The nanobody covers a largely helical face of an addiction module antidote protein from Desulfovibrionaceae. The surface is rich in methionine, with a stretch of loop along one edge and charged residues scattered around it.

Target sequence: MSKELRGAVPFDEGMADMYRKNPEMAAGMLNQCLEDGDAEMLLVTLRQIAKAFGGVSHVAEMAGLSETSLYRTLSRNGNPNLKTLMSISNVIGMRLAFVPKTPSSARP

Starting nanobody: EVQLVESGGGLVQAGESLRLSCAASGSIIEMLLMGWYRQPPGKQREGVAAISSDGSTAYAESVKGRFAISKANAKNTVYLQMNSLRPEDTAVYYCKVAIPKNSYWGQGTQVTVSS

Predicted structure:
């Protein structure tokens, strides 16, 4: 099937392609979710990035989870334990870090 | 350090069109992604459309064929042309810009589509 017949891709697939091309952009999206305290969007964003790194099944294998468990864990209602989150981060080429907060507004 | 100014929202009738704009300003911007998300009443924020620095685009299935994202690189501005609007498109629309290691949300603009 030609590329022109797929000119508009599903949002998640398109975002995965963009994240794969730009790891710094992926980091930017994740960091803002953390800054906002938006755990639900953080997990959804991780799922999109997982597609960029071989798909959810690959990430599940590397994190020691079933594919079904990883889909649930990365849903908006998911709650990964710390060890699982660290494993997922390593697979997607990211590391977790603590950064001191500055006394500044969340708005410009 | 990046400010986003959204415009173009409003109240329209079903079947009409709107064009949203989002202008980015601030010091030193390498725009890796510009996009639009929306939050319908009582629902979670969802992705609508995005365009990367290389021109690649992505659309939610519910807006494909009706909405078109574009950018003007010289102005650091992203546009969302919204055609054939439906009541289901009613939401607060948020601009999103990603740069290396950071991203920013706009404050949102209300789009209301009445039947």
């Amino acid at each position: 099937m030609s590329k022109e017949l797929r000119g508009a891709v599903p949002f998640d697939e398109g975002m995965a392609d963009m994240y794969r091309k730009n790891p710094e952009m992926a980091a930017g999206m994740l960091n803002q979710c953390l800054e906002d305290g938006d755990a639900e969007m953080l997990l959804v964003t991780l799922r999109q990035i997982a597609k960029a790194f071989g798909g959810v099944s690959h990430v599940a294998e590397m994190a020691g989870l079933s594919e079904t468990s990883l889909y649930r864990t990365l849903s908006r209602n998911g709650n990964p334990n710390l060890k699982t989150l660290m494993s997922i981060s390593n697979v997607i080429g990211m590391r977790l870090a603590f950064v001191p907060k500055t006394p500044s507004s969340a708005r410009p | 350090e990046v400010q986003l100014v959204e415009s173009g929202g409003g109240l329209v009738q079903a079947g009409e069109s709107l064009r949203l704009s989002c202008a980015a300003s601030g010091s030193i911007i390498e725009m890796l992604l510009m996009g639009w998300y929306r939050q319908p009443p009582g629902k979670q924020r969802e992705g609508v459309a995005a365009i990367s620095s290389d021109g690649s685009t992505a659309y939610a299935e519910s807006v494909k064929g009706r909405f078109a994202i574009s950018k003007a690189n010289a102005k650091n501005t992203v546009y969302l042309q919204m055609n054939s609007l439906r009541p289901e498109d009613t939401a607060v629309y948020y601009c999103k810009v990603a740069i290396p290691k950071n991203s920013y949300w706009g404050q949102g603009t209300q789009v209301t589509v009445s039947s």

Residues are numbered sequentially along each chain, without an antibody numbering scheme. All structures and binding effects here are computed and would need confirming by experiment.

## Candidate 1: T57→I

With T57→I in CDR2, predicted affinity rises. The threonine only grazes target G7, V9 and M18, and the isoleucine is similarly peripheral, near L5, V9 and M18. Binder W105 also gains contact with target M41. A nonpolar side chain may suit these greasy neighbours, though such light contacts explain little. This candidate becomes the parent.

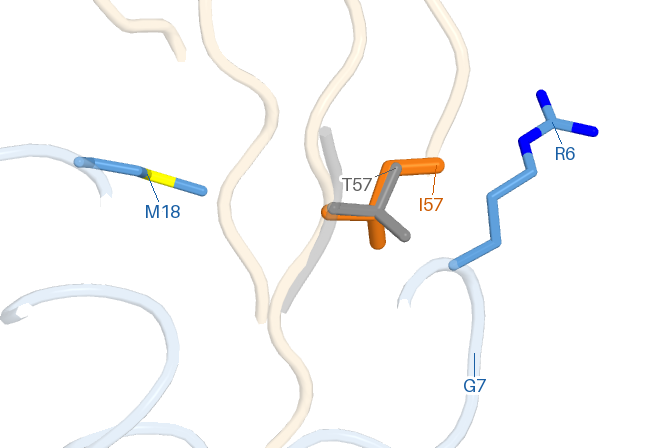
T57→I near target R6, G7 and M18, with the old side chain gray, the new one orange and target residues blue. Throughout, dashed lines are the polar contacts of just the one model drawn; a bond that most other predictions lack is treated as absent in the text.

## Candidate 2: S103→R

S103→R, in CDR3, is predicted to bind far worse. The serine hydrogen-bonds to the backbone of target G28 and rests against M29. With arginine, the complex cannot be modelled reliably. A long, charged side chain probably has no room so close to the helix.

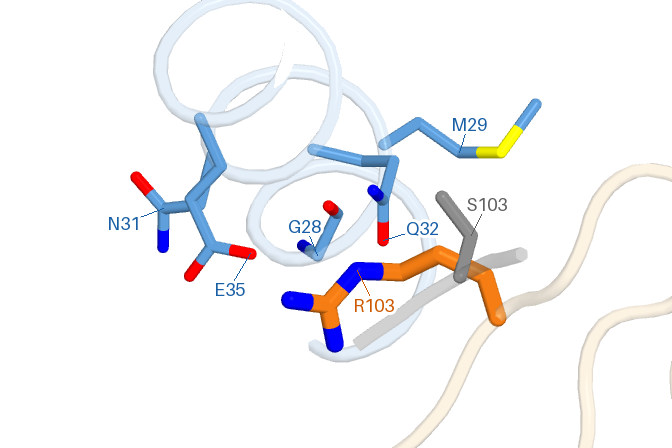
S103→R beside target G28, M29, N31, Q32 and E35.

## Candidate 3: L33→E

The CDR1 substitution L33→E is predicted to destabilize the complex. Leucine lies against target M15 and M25, whereas glutamate meets M18 and M25, and a carboxylate among methionines likely pays for lost water without finding a partner. Binder I57 gains a backbone hydrogen bond to target V9, but those from binder K101 to N31 and S103 to G28 disappear.

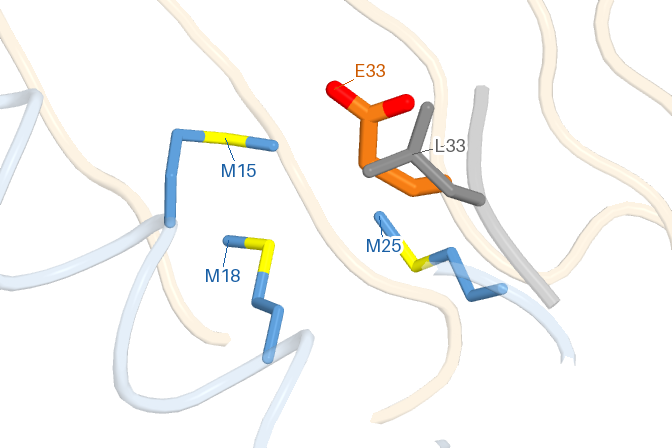
L33→E among target M15, M18 and M25.

## Candidate 4: S52→W

Predicted affinity falls sharply with S52→W. This CDR2 serine sits against target M18, and the tryptophan version yields no trustworthy arrangement of the two proteins. Although aromatic rings often pair well with methionine, the space here is probably too tight for an indole.

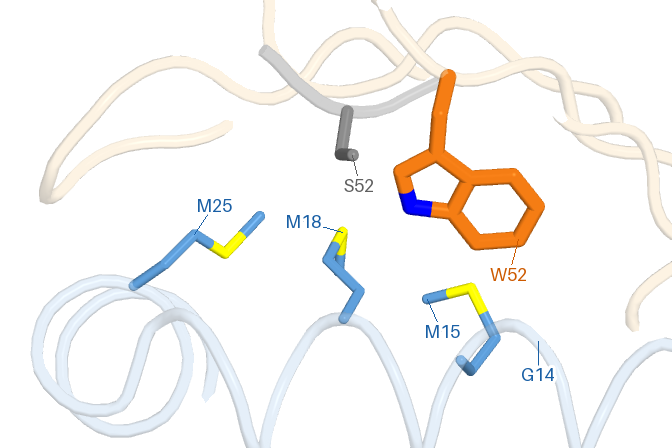
S52→W near target G14, M15, M18 and M25.

## Candidate 5: L32→S

The L32→S candidate is expected to be a weaker binder. In CDR1, the leucine touches target N22, E24 and M25. Serine keeps M25 and hydrogen-bonds to N22, but gives up E24, and the backbone bond from binder K101 to target N31 is lost. The new polar contact apparently does not repay these losses.

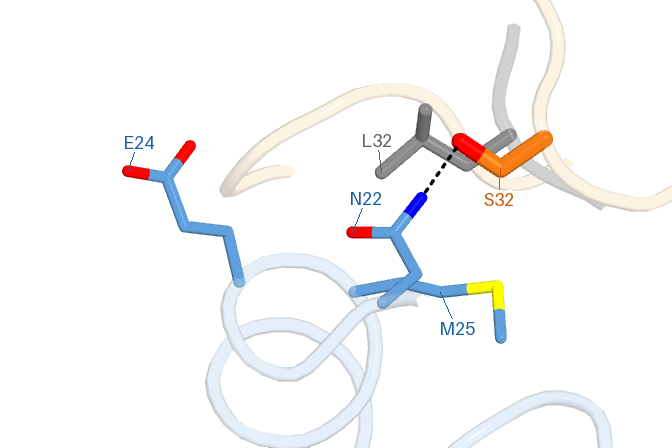
L32→S beside target N22, E24 and M25.

## Candidate 6: L32→H

L32→H is predicted to be harmful. Histidine hydrogen-bonds to target N22 and touches M25, but loses leucine's contact with E24. Despite gains elsewhere, including a hydrogen bond from binder W105 to target D36, the K101 backbone again lets go of target N31. Leucine's shape may help seat the neighbouring CDR3.

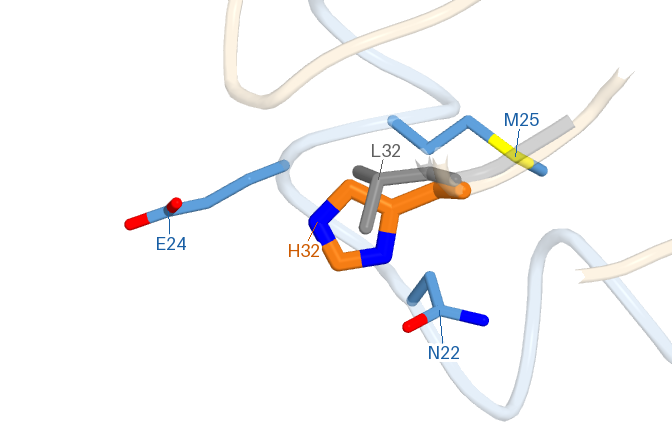
L32→H beside target N22, E24 and M25.

## Candidate 7: A50→G

A50→G, in CDR2, is predicted to destabilize the complex severely. The alanine methyl touches target F11, and without it no dependable model of the complex emerges. Glycine may both leave a gap beside the ring and loosen the binder's strand.

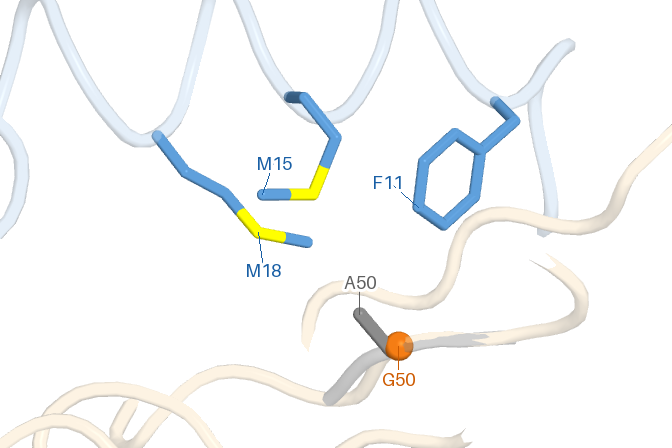
A50→G near target F11, M15 and M18.

## Candidate 8: K101→L

K101→L, in CDR3, is predicted to bind better. Both residues lie against target E24, pair backbone to backbone with it, and hydrogen-bond through their backbone to N31. The lysine makes no salt bridge, so its charge seems dispensable. Leucine may settle the loop more snugly, since binder P100 now touches E24 too. The substitution joins I57 in the parent.

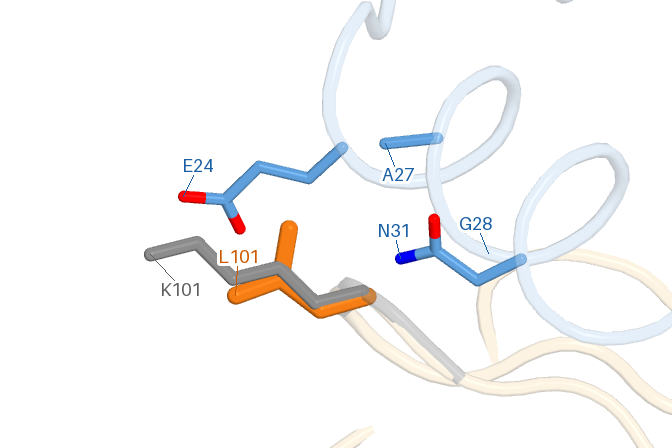
K101→L beside target E24, A27, G28 and N31.

## Candidate 9: S103→G

Predicted affinity falls with S103→G. Glycine loses the hydrogen bond to target G28 and the contact with M29, and only brushes G28 and Q32. Binder W105 picks up target Q32 and D36, evidently without compensating. Together with the arginine result, this suggests that the position needs a small side chain able to bond to the helix backbone.

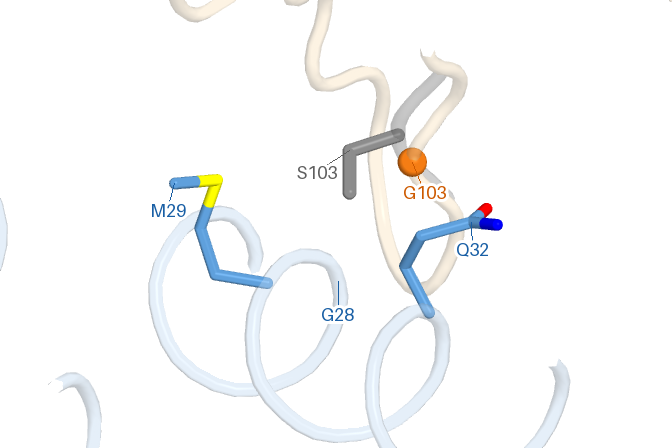
S103→G near target G28, M29 and Q32.

## Candidate 10: L101→H

L101→H is expected to make a weaker binder. Histidine retains leucine's contacts with target E24 and N31, while binder S103 slips away from target M29. The local contacts do not explain the difference, but leucine's advantage over both lysine and histidine suggests a preference for an uncharged, aliphatic side chain.

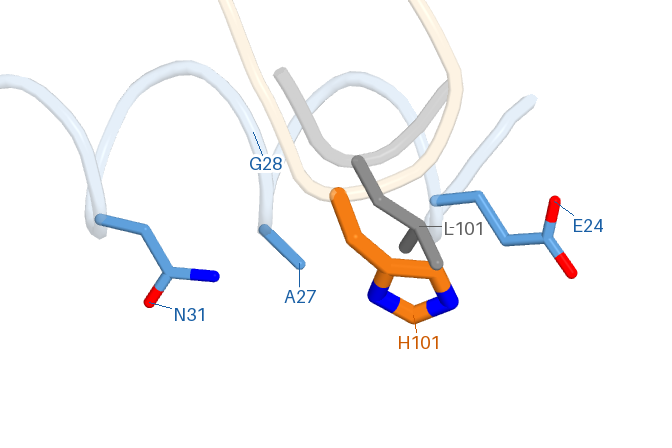
L101→H beside target E24, A27, G28 and N31.

## Candidate 11: L32→W

With L32→W, the nanobody is predicted to bind much worse. Tryptophan adds target E24 to the N22 and M25 that leucine touches in this parent. However, binder P100 loses E24, and L101 loses its backbone bond to target N31. That bond goes with every replacement tried at position 32, and here the bulky ring may be pushing CDR3 aside.

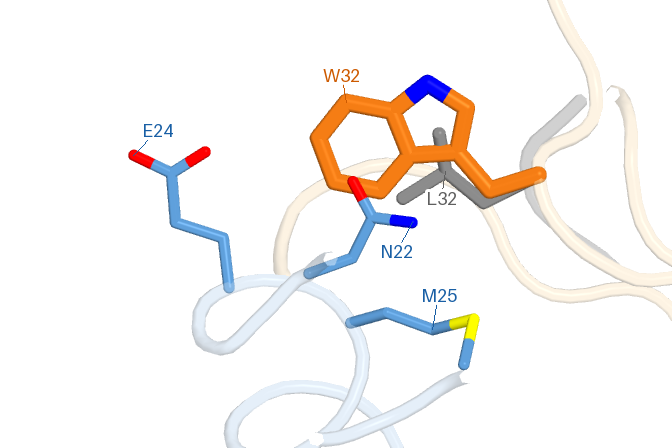
L32→W beside target N22, E24 and M25.

## Candidate 12: I51→L

I51→L is predicted to be harmless, with no clear benefit. Neither side chain at this CDR2 position has a lasting contact with the target, although neighbouring A50 gains one with target M18. Exchanging similar hydrophobic residues away from the interface plausibly matters little, and the parent keeps I51.

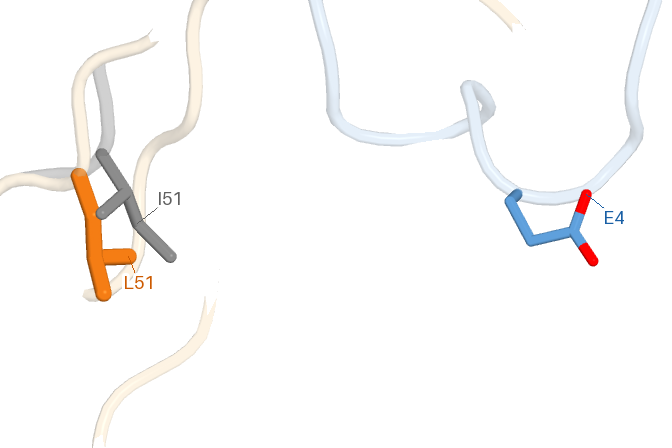
I51→L, shown with target E4.

## Candidate 13: Y59→H

The CDR2 substitution Y59→H is predicted to stabilize the complex. Like tyrosine, histidine rests against target A8 and forms main-chain hydrogen bonds with V9 and F11. These bonds need no particular side chain, and the unchanged contacts leave the gain unexplained. H59 is carried forward with I57 and L101.

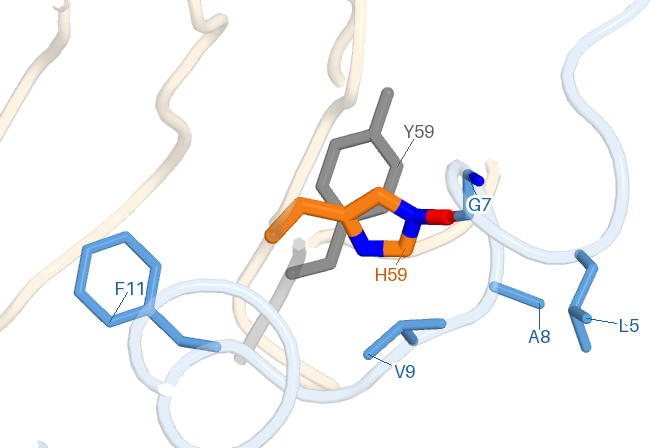
Y59→H alongside target L5, G7, A8, V9 and F11.

## Candidate 14: A58→S

A58→S makes predicted affinity fall steeply. This CDR2 alanine nestles against target F11 and G14, whereas serine touches V9 and F11 and loses G14. Glycine lets a partner approach the helix closely, and a hydroxyl in that tight, nonpolar spot is probably costly both to fit and to strip of water.

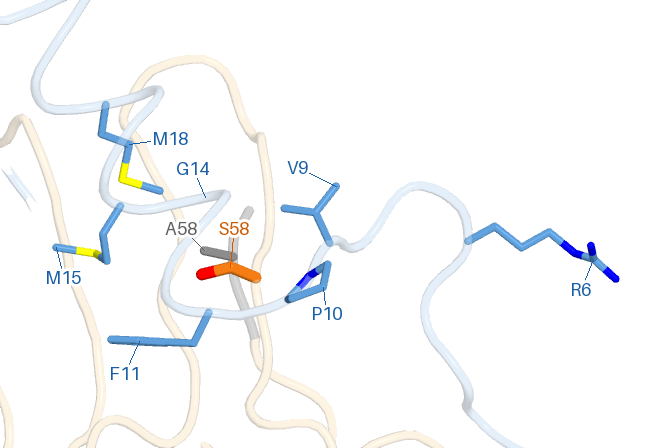
A58→S near target V9, P10, F11, G14, M15 and M18.

## Candidate 15: L33→F

L33→F leaves predicted affinity essentially unchanged. Phenylalanine keeps leucine's contacts with target M15 and M25 and also reaches M18 and M29, yet the wider coverage brings no advantage. Given the glutamate result, hydrophobic character seems to matter more here than exact size. L33 stays.

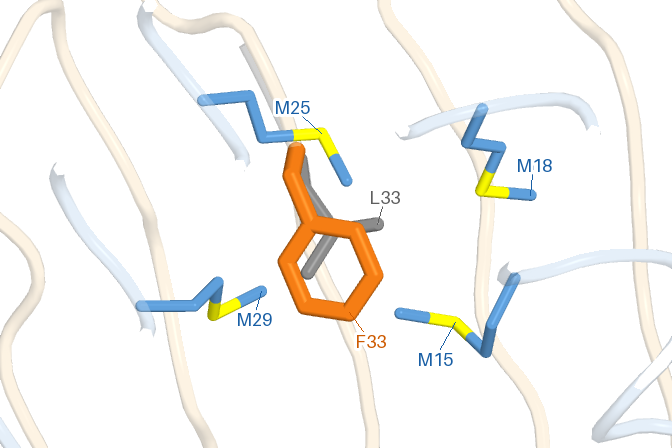
L33→F among target M15, M18, M25 and M29.

## Candidate 16: A98→I

A98→I, in CDR3, is expected to give a stronger binder. Alanine hardly reaches target M25 and M29, while isoleucine sits firmly against both, and binder W105 gains contact with M29. The branched side chain likely fills spare room over the methionines. I98 enters the parent.

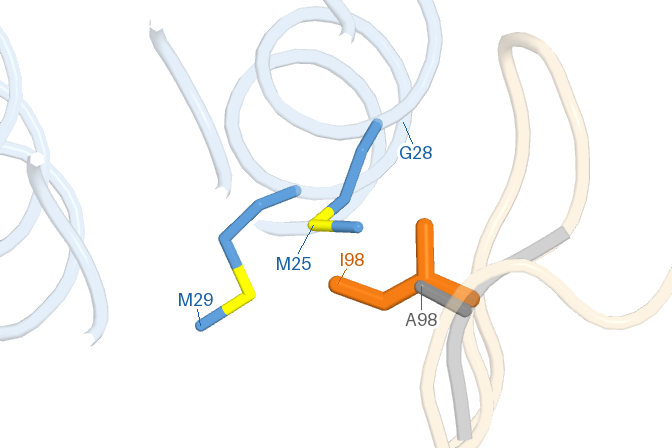
A98→I facing target M25, G28 and M29.

## Candidate 17: P100→Y

P100→Y is predicted to be very harmful. Both residues touch target E24, but with tyrosine the adjacent L101 loses its main-chain hydrogen bond to that residue. Proline's rigid ring probably holds CDR3 in the shape that this bond requires.

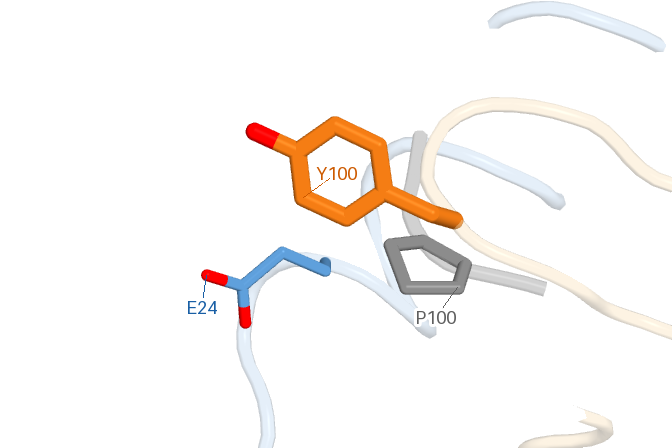
P100→Y beside target E24.

## The resulting design

The best design is candidate 16, carrying T57→I/Y59→H/A98→I/K101→L. It is predicted to bind far better than the starting nanobody, and its interface is modelled with confidence.

Final nanobody: EVQLVESGGGLVQAGESLRLSCAASGSIIEMLLMGWYRQPPGKQREGVAAISSDGSIAHAESVKGRFAISKANAKNTVYLQMNSLRPEDTAVYYCKVIIPLNSYWGQGTQVTVSS

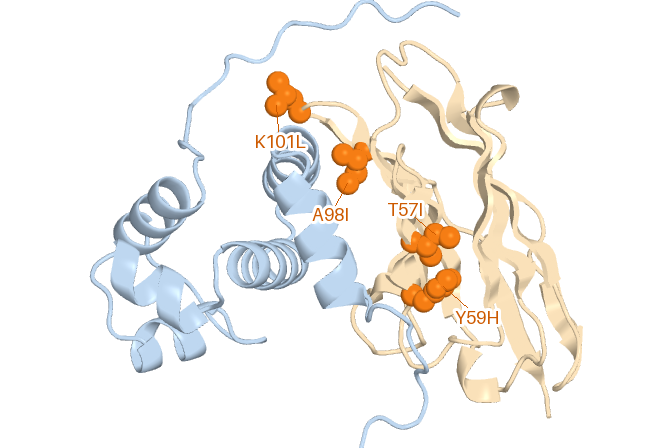
The final complex, with the target pale blue, the binder pale orange and side chains that differ from the start as orange spheres.

## What this target wants

The predictions favor nonpolar coverage of the target's methionines, matched to the room available. Binder L33 covers M15 and M25, with phenylalanine tolerated, and I98 bridges M25 and M29. Framework residues Y37, R45 and W105 extend the interface over M41. Near target F11, G14 and M18, the models favor keeping A50, A58 and S52 small, while binder D54 forms a salt bridge with target K21.

Bonds to the target's backbone anchor the edges: binder H59 to F11, L101 to E24 and S103 to G28. The predictions favor leucine at 32 and proline at 100, apparently to keep CDR3 seated, and they prefer I57, H59 and L101 for less evident reasons.

They argue against charge at 33, bulk at 32, 52 or 103, glycine at 50 or 103, and a hydroxyl at 58. An added contact or hydrogen bond is not expected to help when it comes at the cost of CDR3's hold on the target helix.